# Editing an antibody against an SLH domain-containing protein

Target, an SLH domain-containing protein from Bacillota: MTREQMAVLLYRYAGYQMADTIDRAPLDSFPDSSKVSDWAYEAMSWAVAQGILTGSANGTVIMLNPTGSATRAELATVLMRYQER

Starting antibody Fv, numbered sequentially along each chain: VH: DVQLQESGPSLVKPSQTLSLTCSVTGDSVTRRYWSWIRKFPGNRLEYMGYVNLSGSPSYNPSLKSRISITRDTSKNQYYLDLNSVTTEDTATYYCANYAPFYWGQGTLVTVSA VL: DIVLTQSPATLSVTPGNSVSLSCRASQSVKRFLHWYQQKSHESPRLLIKYGTELDSGIPSRFRGRGRGTRFRLSINSVETEDFGMYFCQQSFKTPTTFGGGTKLEIK

Folding the sequences together gives this model.
């Protein structure tokens, strides 16, 4: 599962739970924002805005890495952040 | 329900600093990105900047180093400071979320000698 | 910055008739174009998100269409409460930008 797919699943789940899904954050401040798929952009923007998805380091640069594989550690972290909301 | 309310002076003299407060109710100021937007006479809107979840700001380059957006988590407020104002800064100022899908009521600030 | 050009600047209509408002972007904003209504002495009210999605509580006589660089807002059977300013706004590229607005007024 890619990181952008994970964001979409959480975004859909949050909507099903009638949670607040209105927040957005800028994605074009990340160097790789053009790699975010159209279908995932809204969910990625929401996840960043919620602090659920914080980006991944590449040296001193923080990247969205939307097509990268979501690790088990990332999934656990994201689920914990979502539940702490 | 999240509500936003602007407050501050309605009249500021040229060369002074315009300072506004947005009071946030119904949620913590730390849980969202928050922004300032202004509407000039003639209905032109300008997105001024925002503060992120950690309190770090980002500003529209058109405002350069004149703008500061900060927050106070204990008061659940965030702030706009605009330095060295001129009559061209006369506008209605709004606080809003980042998107900005929802807005405060707006406050008119006139810059006049 | 992405420039949003709205037309017409002013649109006069008799209540009961339908109207269509245009917003054109200087480069593609994909579907990340939103529409707001602003009446005198009020803050902007979100109508349409992402080109086509009606915001909660907005009457179904409002309809959004478009993607890329060309967007339209339609209002079927205009009601007296619909008069005011209409703005488009893009959220695809920072800084977020707005169109110059269309004033909808009674004929």

All structures and binding effects here are computed predictions, not measurements.

## Variant 1

Problem: State whether changing heavy-chain tyrosine 33 to serine and leucine 53 to proline is favourable or unfavourable for binding.

Solution: Strongly unfavourable, by prediction. In the parent sequence, CDR-H1 Tyr33 rests against target Ala25, Pro26 and Ala49, while CDR-H2 Leu53 grazes target Val48 through Gly51. The variant has no reliable docked position. Losing the aromatic ring is a plausible cause, though proline could also distort its loop.

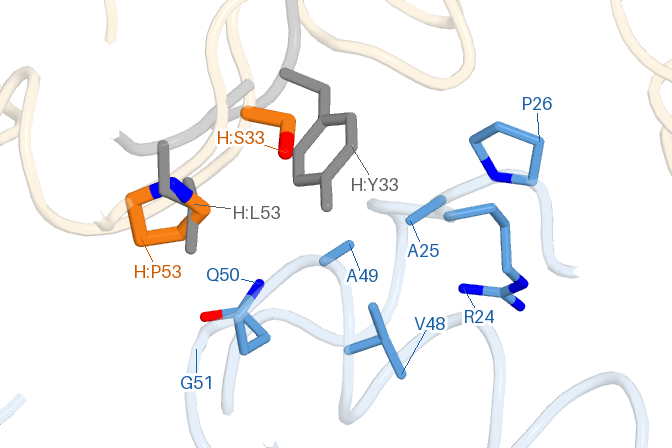
Heavy-chain tyrosine 33 to serine and leucine 53 to proline, with old side chains gray, new ones orange, and target residues including Pro26 and Ala49 blue. Throughout, dashed lines are the polar contacts of just the one model drawn; the discussion ignores those that don't recur across predictions.

## Variant 2

Problem: Do heavy-chain tyrosine 50 to arginine and tyrosine 98 to valine, plus light-chain serine 91 to lysine, make a weaker binder?

Solution: Yes, it is predicted to be far weaker. Originally, heavy-chain Tyr50 and Tyr98 meet target Pro26, with Tyr98 also covering target Arg24 and Ala25. Light-chain Ser91 has no stable contact. No convincing complex forms afterward, possibly because the rings around the proline are gone.

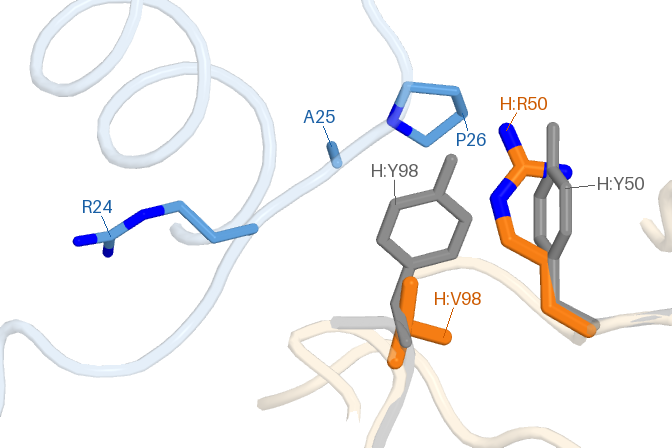
Heavy-chain tyrosine 98 to valine and tyrosine 50 to arginine, overlaid on the parent pose beside target Arg24, Ala25 and Pro26.

## Variant 3

Problem: Could heavy-chain tyrosine 33 to serine and tyrosine 98 to aspartate give a tighter hold?

Solution: No, the modelled hold is much looser. Both tyrosines cover target Ala25 and Pro26, and the variant cannot be placed confidently. Small polar replacements probably suit this nonpolar patch poorly.

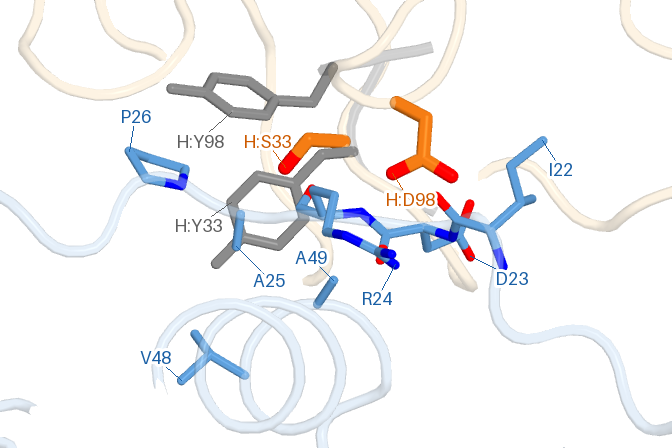
Heavy-chain tyrosine 33 to serine and tyrosine 98 to aspartate, overlaid on the parent pose near target Ala25 and Pro26.

## Variant 4

Problem: Gain, loss or no change from heavy-chain leucine 53 to valine and tyrosine 98 to lysine?

Solution: A large predicted loss. No dependable pose emerges. Heavy-chain Leu53 only brushes the target, so removing the CDR-H3 ring from target Arg24 through Pro26 seems the likelier cause, although the edits are not tested separately.

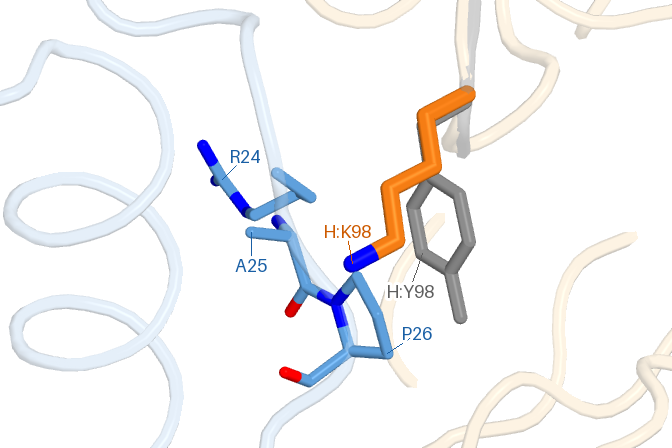
Heavy-chain tyrosine 98 to lysine, overlaid on the parent pose against target Arg24, Ala25 and Pro26.

## Variant 5

Problem: Does light-chain tyrosine 50 to arginine improve binding?

Solution: No, the prediction is roughly neutral. This CDR-L2 tyrosine hydrogen-bonds to target Arg24 and lies against Glu42. Arginine forms a salt bridge with Glu42 but puts positive charge beside Arg24, and heavy-chain contacts with target Arg24 and Ile22 are lost. These effects may cancel. The starting design remains the parent sequence.

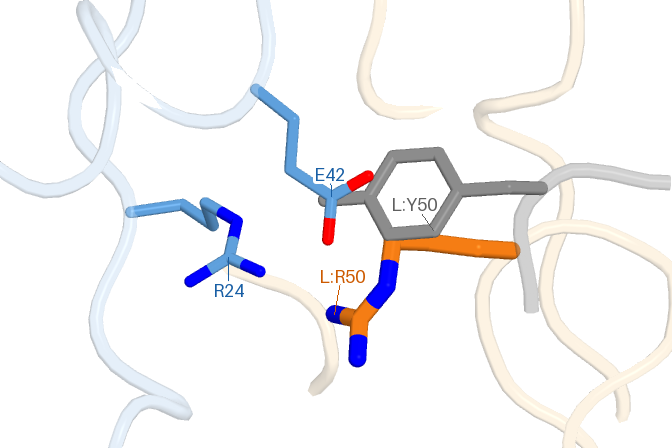
Light-chain tyrosine 50 to arginine beside target Arg24 and Glu42.

## Variant 6

Problem: Tell me whether heavy-chain tyrosine 102 to methionine with light-chain lysine 49 to asparagine affects binding.

Solution: It seems to: predicted binding improves. Heavy-chain Tyr102 touches target Ile22, whereas methionine has no steady contact, nor does either residue at light-chain framework position 49. Elsewhere, heavy-chain Asn97 gains a hydrogen bond to target Asp23 and Phe101 settles against that aspartate, while heavy-chain Tyr98 leaves target Arg24. The benefit may come indirectly from CDR-H3 shifting. Both edits enter the parent sequence.

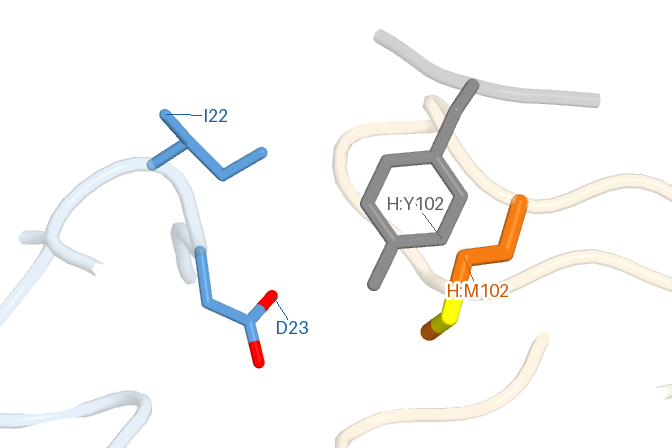
Heavy-chain tyrosine 102 to methionine near target Ile22 and Asp23.

## Variant 7

Problem: State whether light-chain lysine 93 to arginine is favourable or unfavourable.

Solution: Neither; it looks neutral in the model. Either positive side chain in CDR-L3 only skims target Asp28. Light-chain Lys30 and Arg31 lose some contact with target Asp38, at no evident cost. The edit is not kept.

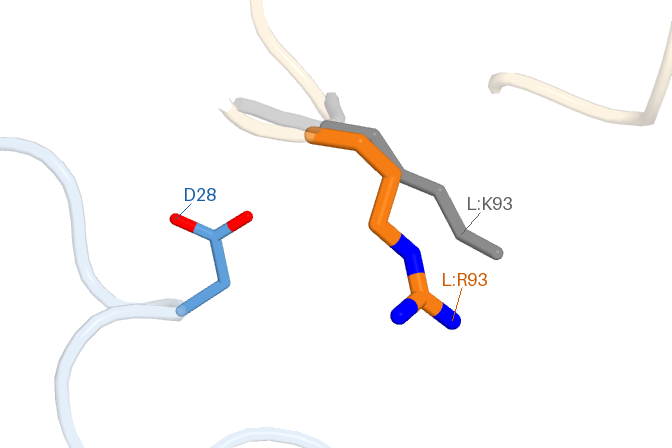
Light-chain lysine 93 to arginine near target Asp28.

## Variant 8

Problem: Does heavy-chain leucine 53 to lysine make a weaker binder?

Solution: Yes, weaker by prediction. Where leucine makes glancing contact, lysine leans on target Ala49 and hydrogen-bonds to the Ala49 and Gln50 backbone. Heavy-chain Tyr98 regains target Arg24, but heavy-chain Tyr33 loses Ala49. The new bonds may not repay that loss and the cost of drawing a charge out of water. Leucine stays.

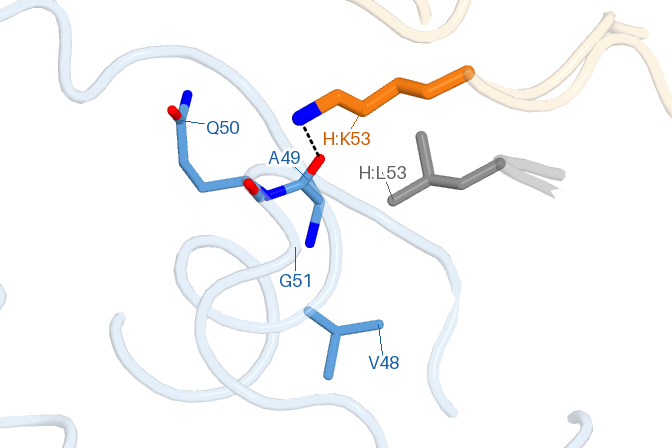
Heavy-chain leucine 53 to lysine beside target Val48 through Gly51.

## Variant 9

Problem: Could heavy-chain arginine 32 to serine, tyrosine 50 to glutamine and alanine 99 to leucine tighten the hold?

Solution: No, a far looser hold is expected. The original residues respectively form a salt bridge with target Asp23, cover Pro26 and touch Arg24. The variant has no trustworthy pose, so lost charge, lost aromatic packing and crowding by leucine all remain possible causes.

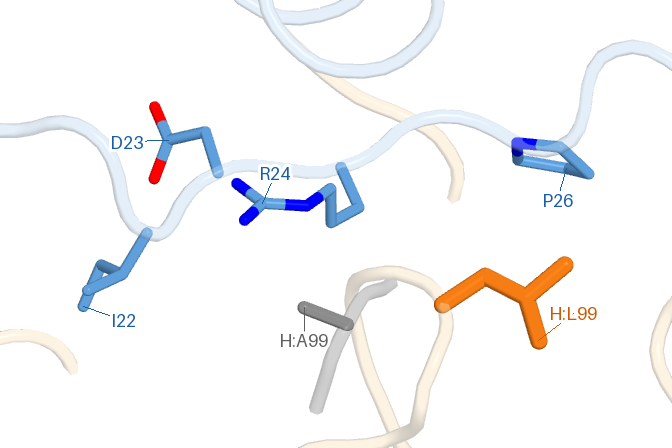
Heavy-chain alanine 99 to leucine near target Asp23 and Arg24.

## Variant 10

Problem: Gain, loss or no change from heavy-chain arginine 32 to asparagine, tyrosine 50 to phenylalanine and tyrosine 98 to tryptophan?

Solution: A large computed loss. Rings remain at the positions that cover target Ala25 and Pro26, yet docking becomes uncertain. Asparagine cannot keep the salt bridge to target Asp23, and tryptophan may be too bulky, but no single edit can be blamed.

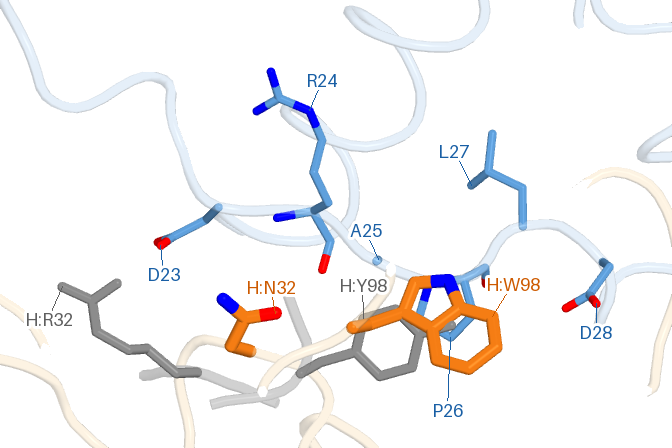
Heavy-chain tyrosine 98 to tryptophan and arginine 32 to asparagine beside target Asp23 through Asp28.

## Variant 11

Problem: Does heavy-chain phenylalanine 101 to lysine improve binding?

Solution: Yes, in the prediction. Phenylalanine contacts target Ile22 and Asp23, while lysine keeps only Ile22. However, heavy-chain Tyr98 now reaches target Arg24, heavy-chain Met102 reaches Ile22, and light-chain Thr94 reaches target Pro26. A flexible side chain may let these residues settle, and its charge may suit the acidic target loop, though no salt bridge appears. The edit joins the parent sequence.

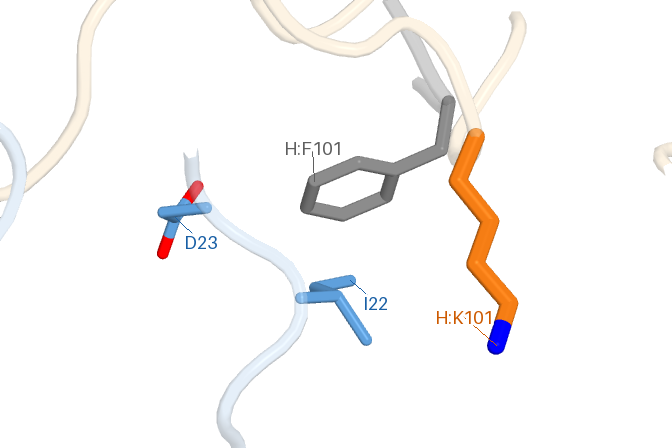
Heavy-chain phenylalanine 101 to lysine beside target Ile22 and Asp23.

## Variant 12

Problem: Tell me whether heavy-chain tyrosine 33 to phenylalanine with light-chain threonine 94 to tryptophan affects binding.

Solution: It seems to: modelled binding weakens sharply. Phenylalanine preserves the tyrosine's packing. Tryptophan keeps a backbone hydrogen bond to target Asp28 but loses threonine's side-chain bond and its fit against target Pro26 and Asp28. Heavy-chain Arg31 also approaches the like-charged target Arg85. The contacts point toward the light-chain edit without isolating it.

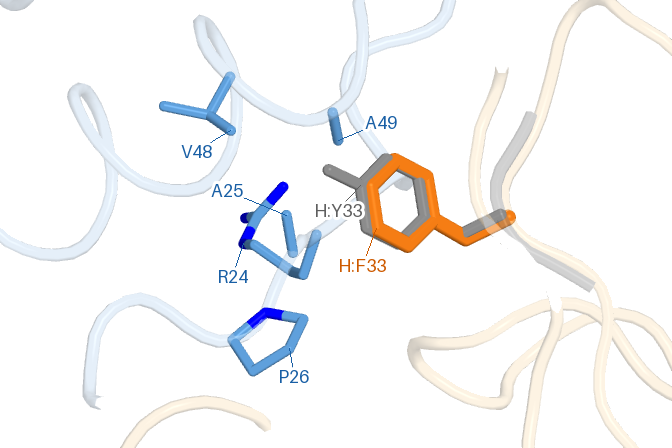
Heavy-chain tyrosine 33 to phenylalanine against target Ala25, Pro26 and Ala49.

## Variant 13

Problem: State whether heavy-chain lysine 101 to tryptophan with light-chain lysine 93 to histidine is favourable or unfavourable.

Solution: Very unfavourable, as computed. Tryptophan keeps contact with target Ile22 and adds Arg24, while histidine, like lysine, hardly reaches target Asp28. Light-chain Thr94 loses its packing against target Pro26 and Asp28. Added bulk may shift the interface, or the removed positive charges may matter.

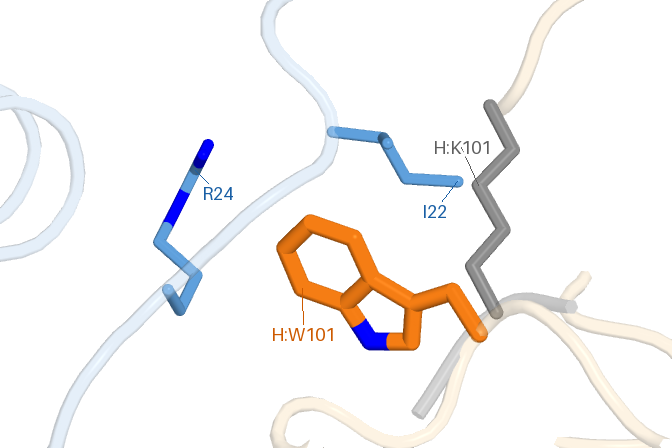
Heavy-chain lysine 101 to tryptophan beside target Ile22 and Arg24.

## Variant 14

Problem: Do light-chain lysine 30 to arginine, phenylalanine 32 to methionine and phenylalanine 92 to tyrosine make a weaker binder?

Solution: No, a stronger one is predicted. In CDR-L1, Arg30 keeps the salt bridge to target Asp38 and adds hydrogen bonds to the target backbone at Ser34 and Val36, plausibly because arginine offers more donors. Light-chain Met32 maintains contact with target Tyr41, which light-chain Tyr92 now meets more fully than phenylalanine does. Light-chain Arg31 also settles against target Asp38, and heavy-chain Ala99 against target Arg24. The edits share the credit and all carry forward.

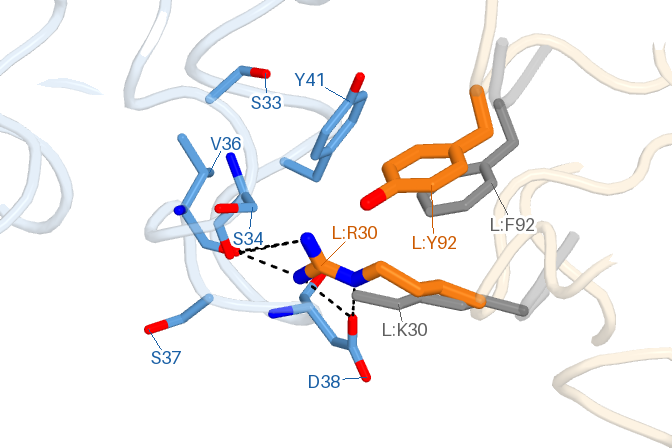
Light-chain lysine 30 to arginine and phenylalanine 92 to tyrosine near target Ser34, Val36, Asp38 and Tyr41.

## Variant 15

Problem: Could light-chain threonine 94 to alanine give a tighter hold?

Solution: No, the predicted hold is looser. Alanine retains the backbone hydrogen bond to target Asp28 but loses the hydroxyl's bond and the packing against target Pro26 and Asp28. Heavy-chain Leu53 and Ala99 also lose contact with target Gln50 and Arg24, respectively. Threonine's small, polar branch appears to fit here, and it stays.

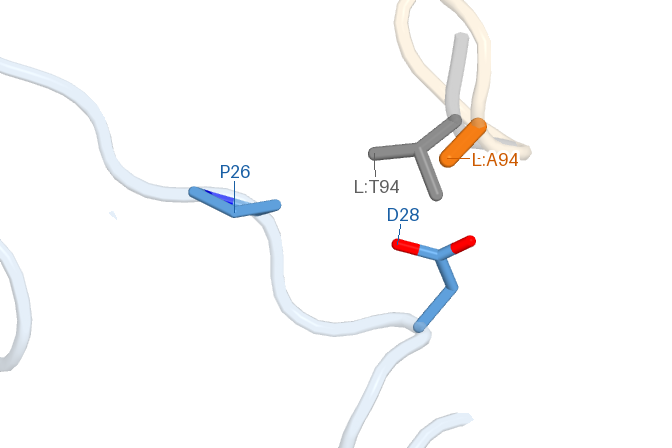
Light-chain threonine 94 to alanine beside target Pro26 and Asp28.

## What the target wants

Variant 14 is the best design, with far better predicted binding than the start. It carries heavy-chain Lys101 and Met102 and light-chain Arg30, Met32, Asn49 and Tyr92.

Final sequence: VH: DVQLQESGPSLVKPSQTLSLTCSVTGDSVTRRYWSWIRKFPGNRLEYMGYVNLSGSPSYNPSLKSRISITRDTSKNQYYLDLNSVTTEDTATYYCANYAPKMWGQGTLVTVSA VL: DIVLTQSPATLSVTPGNSVSLSCRASQSVRRMLHWYQQKSHESPRLLINYGTELDSGIPSRFRGRGRGTRFRLSINSVETEDFGMYFCQQSYKTPTTFGGGTKLEIK

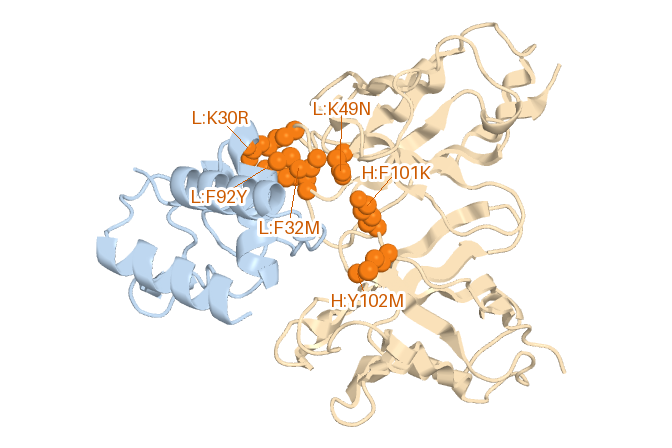
The final complex, with the target pale blue, the binder pale orange and side chains that differ from the start as orange spheres.

The predictions favour heavy-chain tyrosines at 33, 50 and 98 around target Pro26, with heavy-chain Arg32 pairing with target Asp20 and Asp23. These positions are only tested in combinations. Beside target Ile22, heavy-chain position 101 does better with flexible lysine than with phenylalanine.

On the light chain, they favour Thr94 bonding to target Asp28, arginines at 30 and 31 facing target Asp38, and Met32 with Tyr92 against target Tyr41.

They discourage stripping the rings around target Pro26, putting lysine at heavy-chain 53, or replacing light-chain Thr94 with a side chain that cannot keep its hydrogen bond and close fit.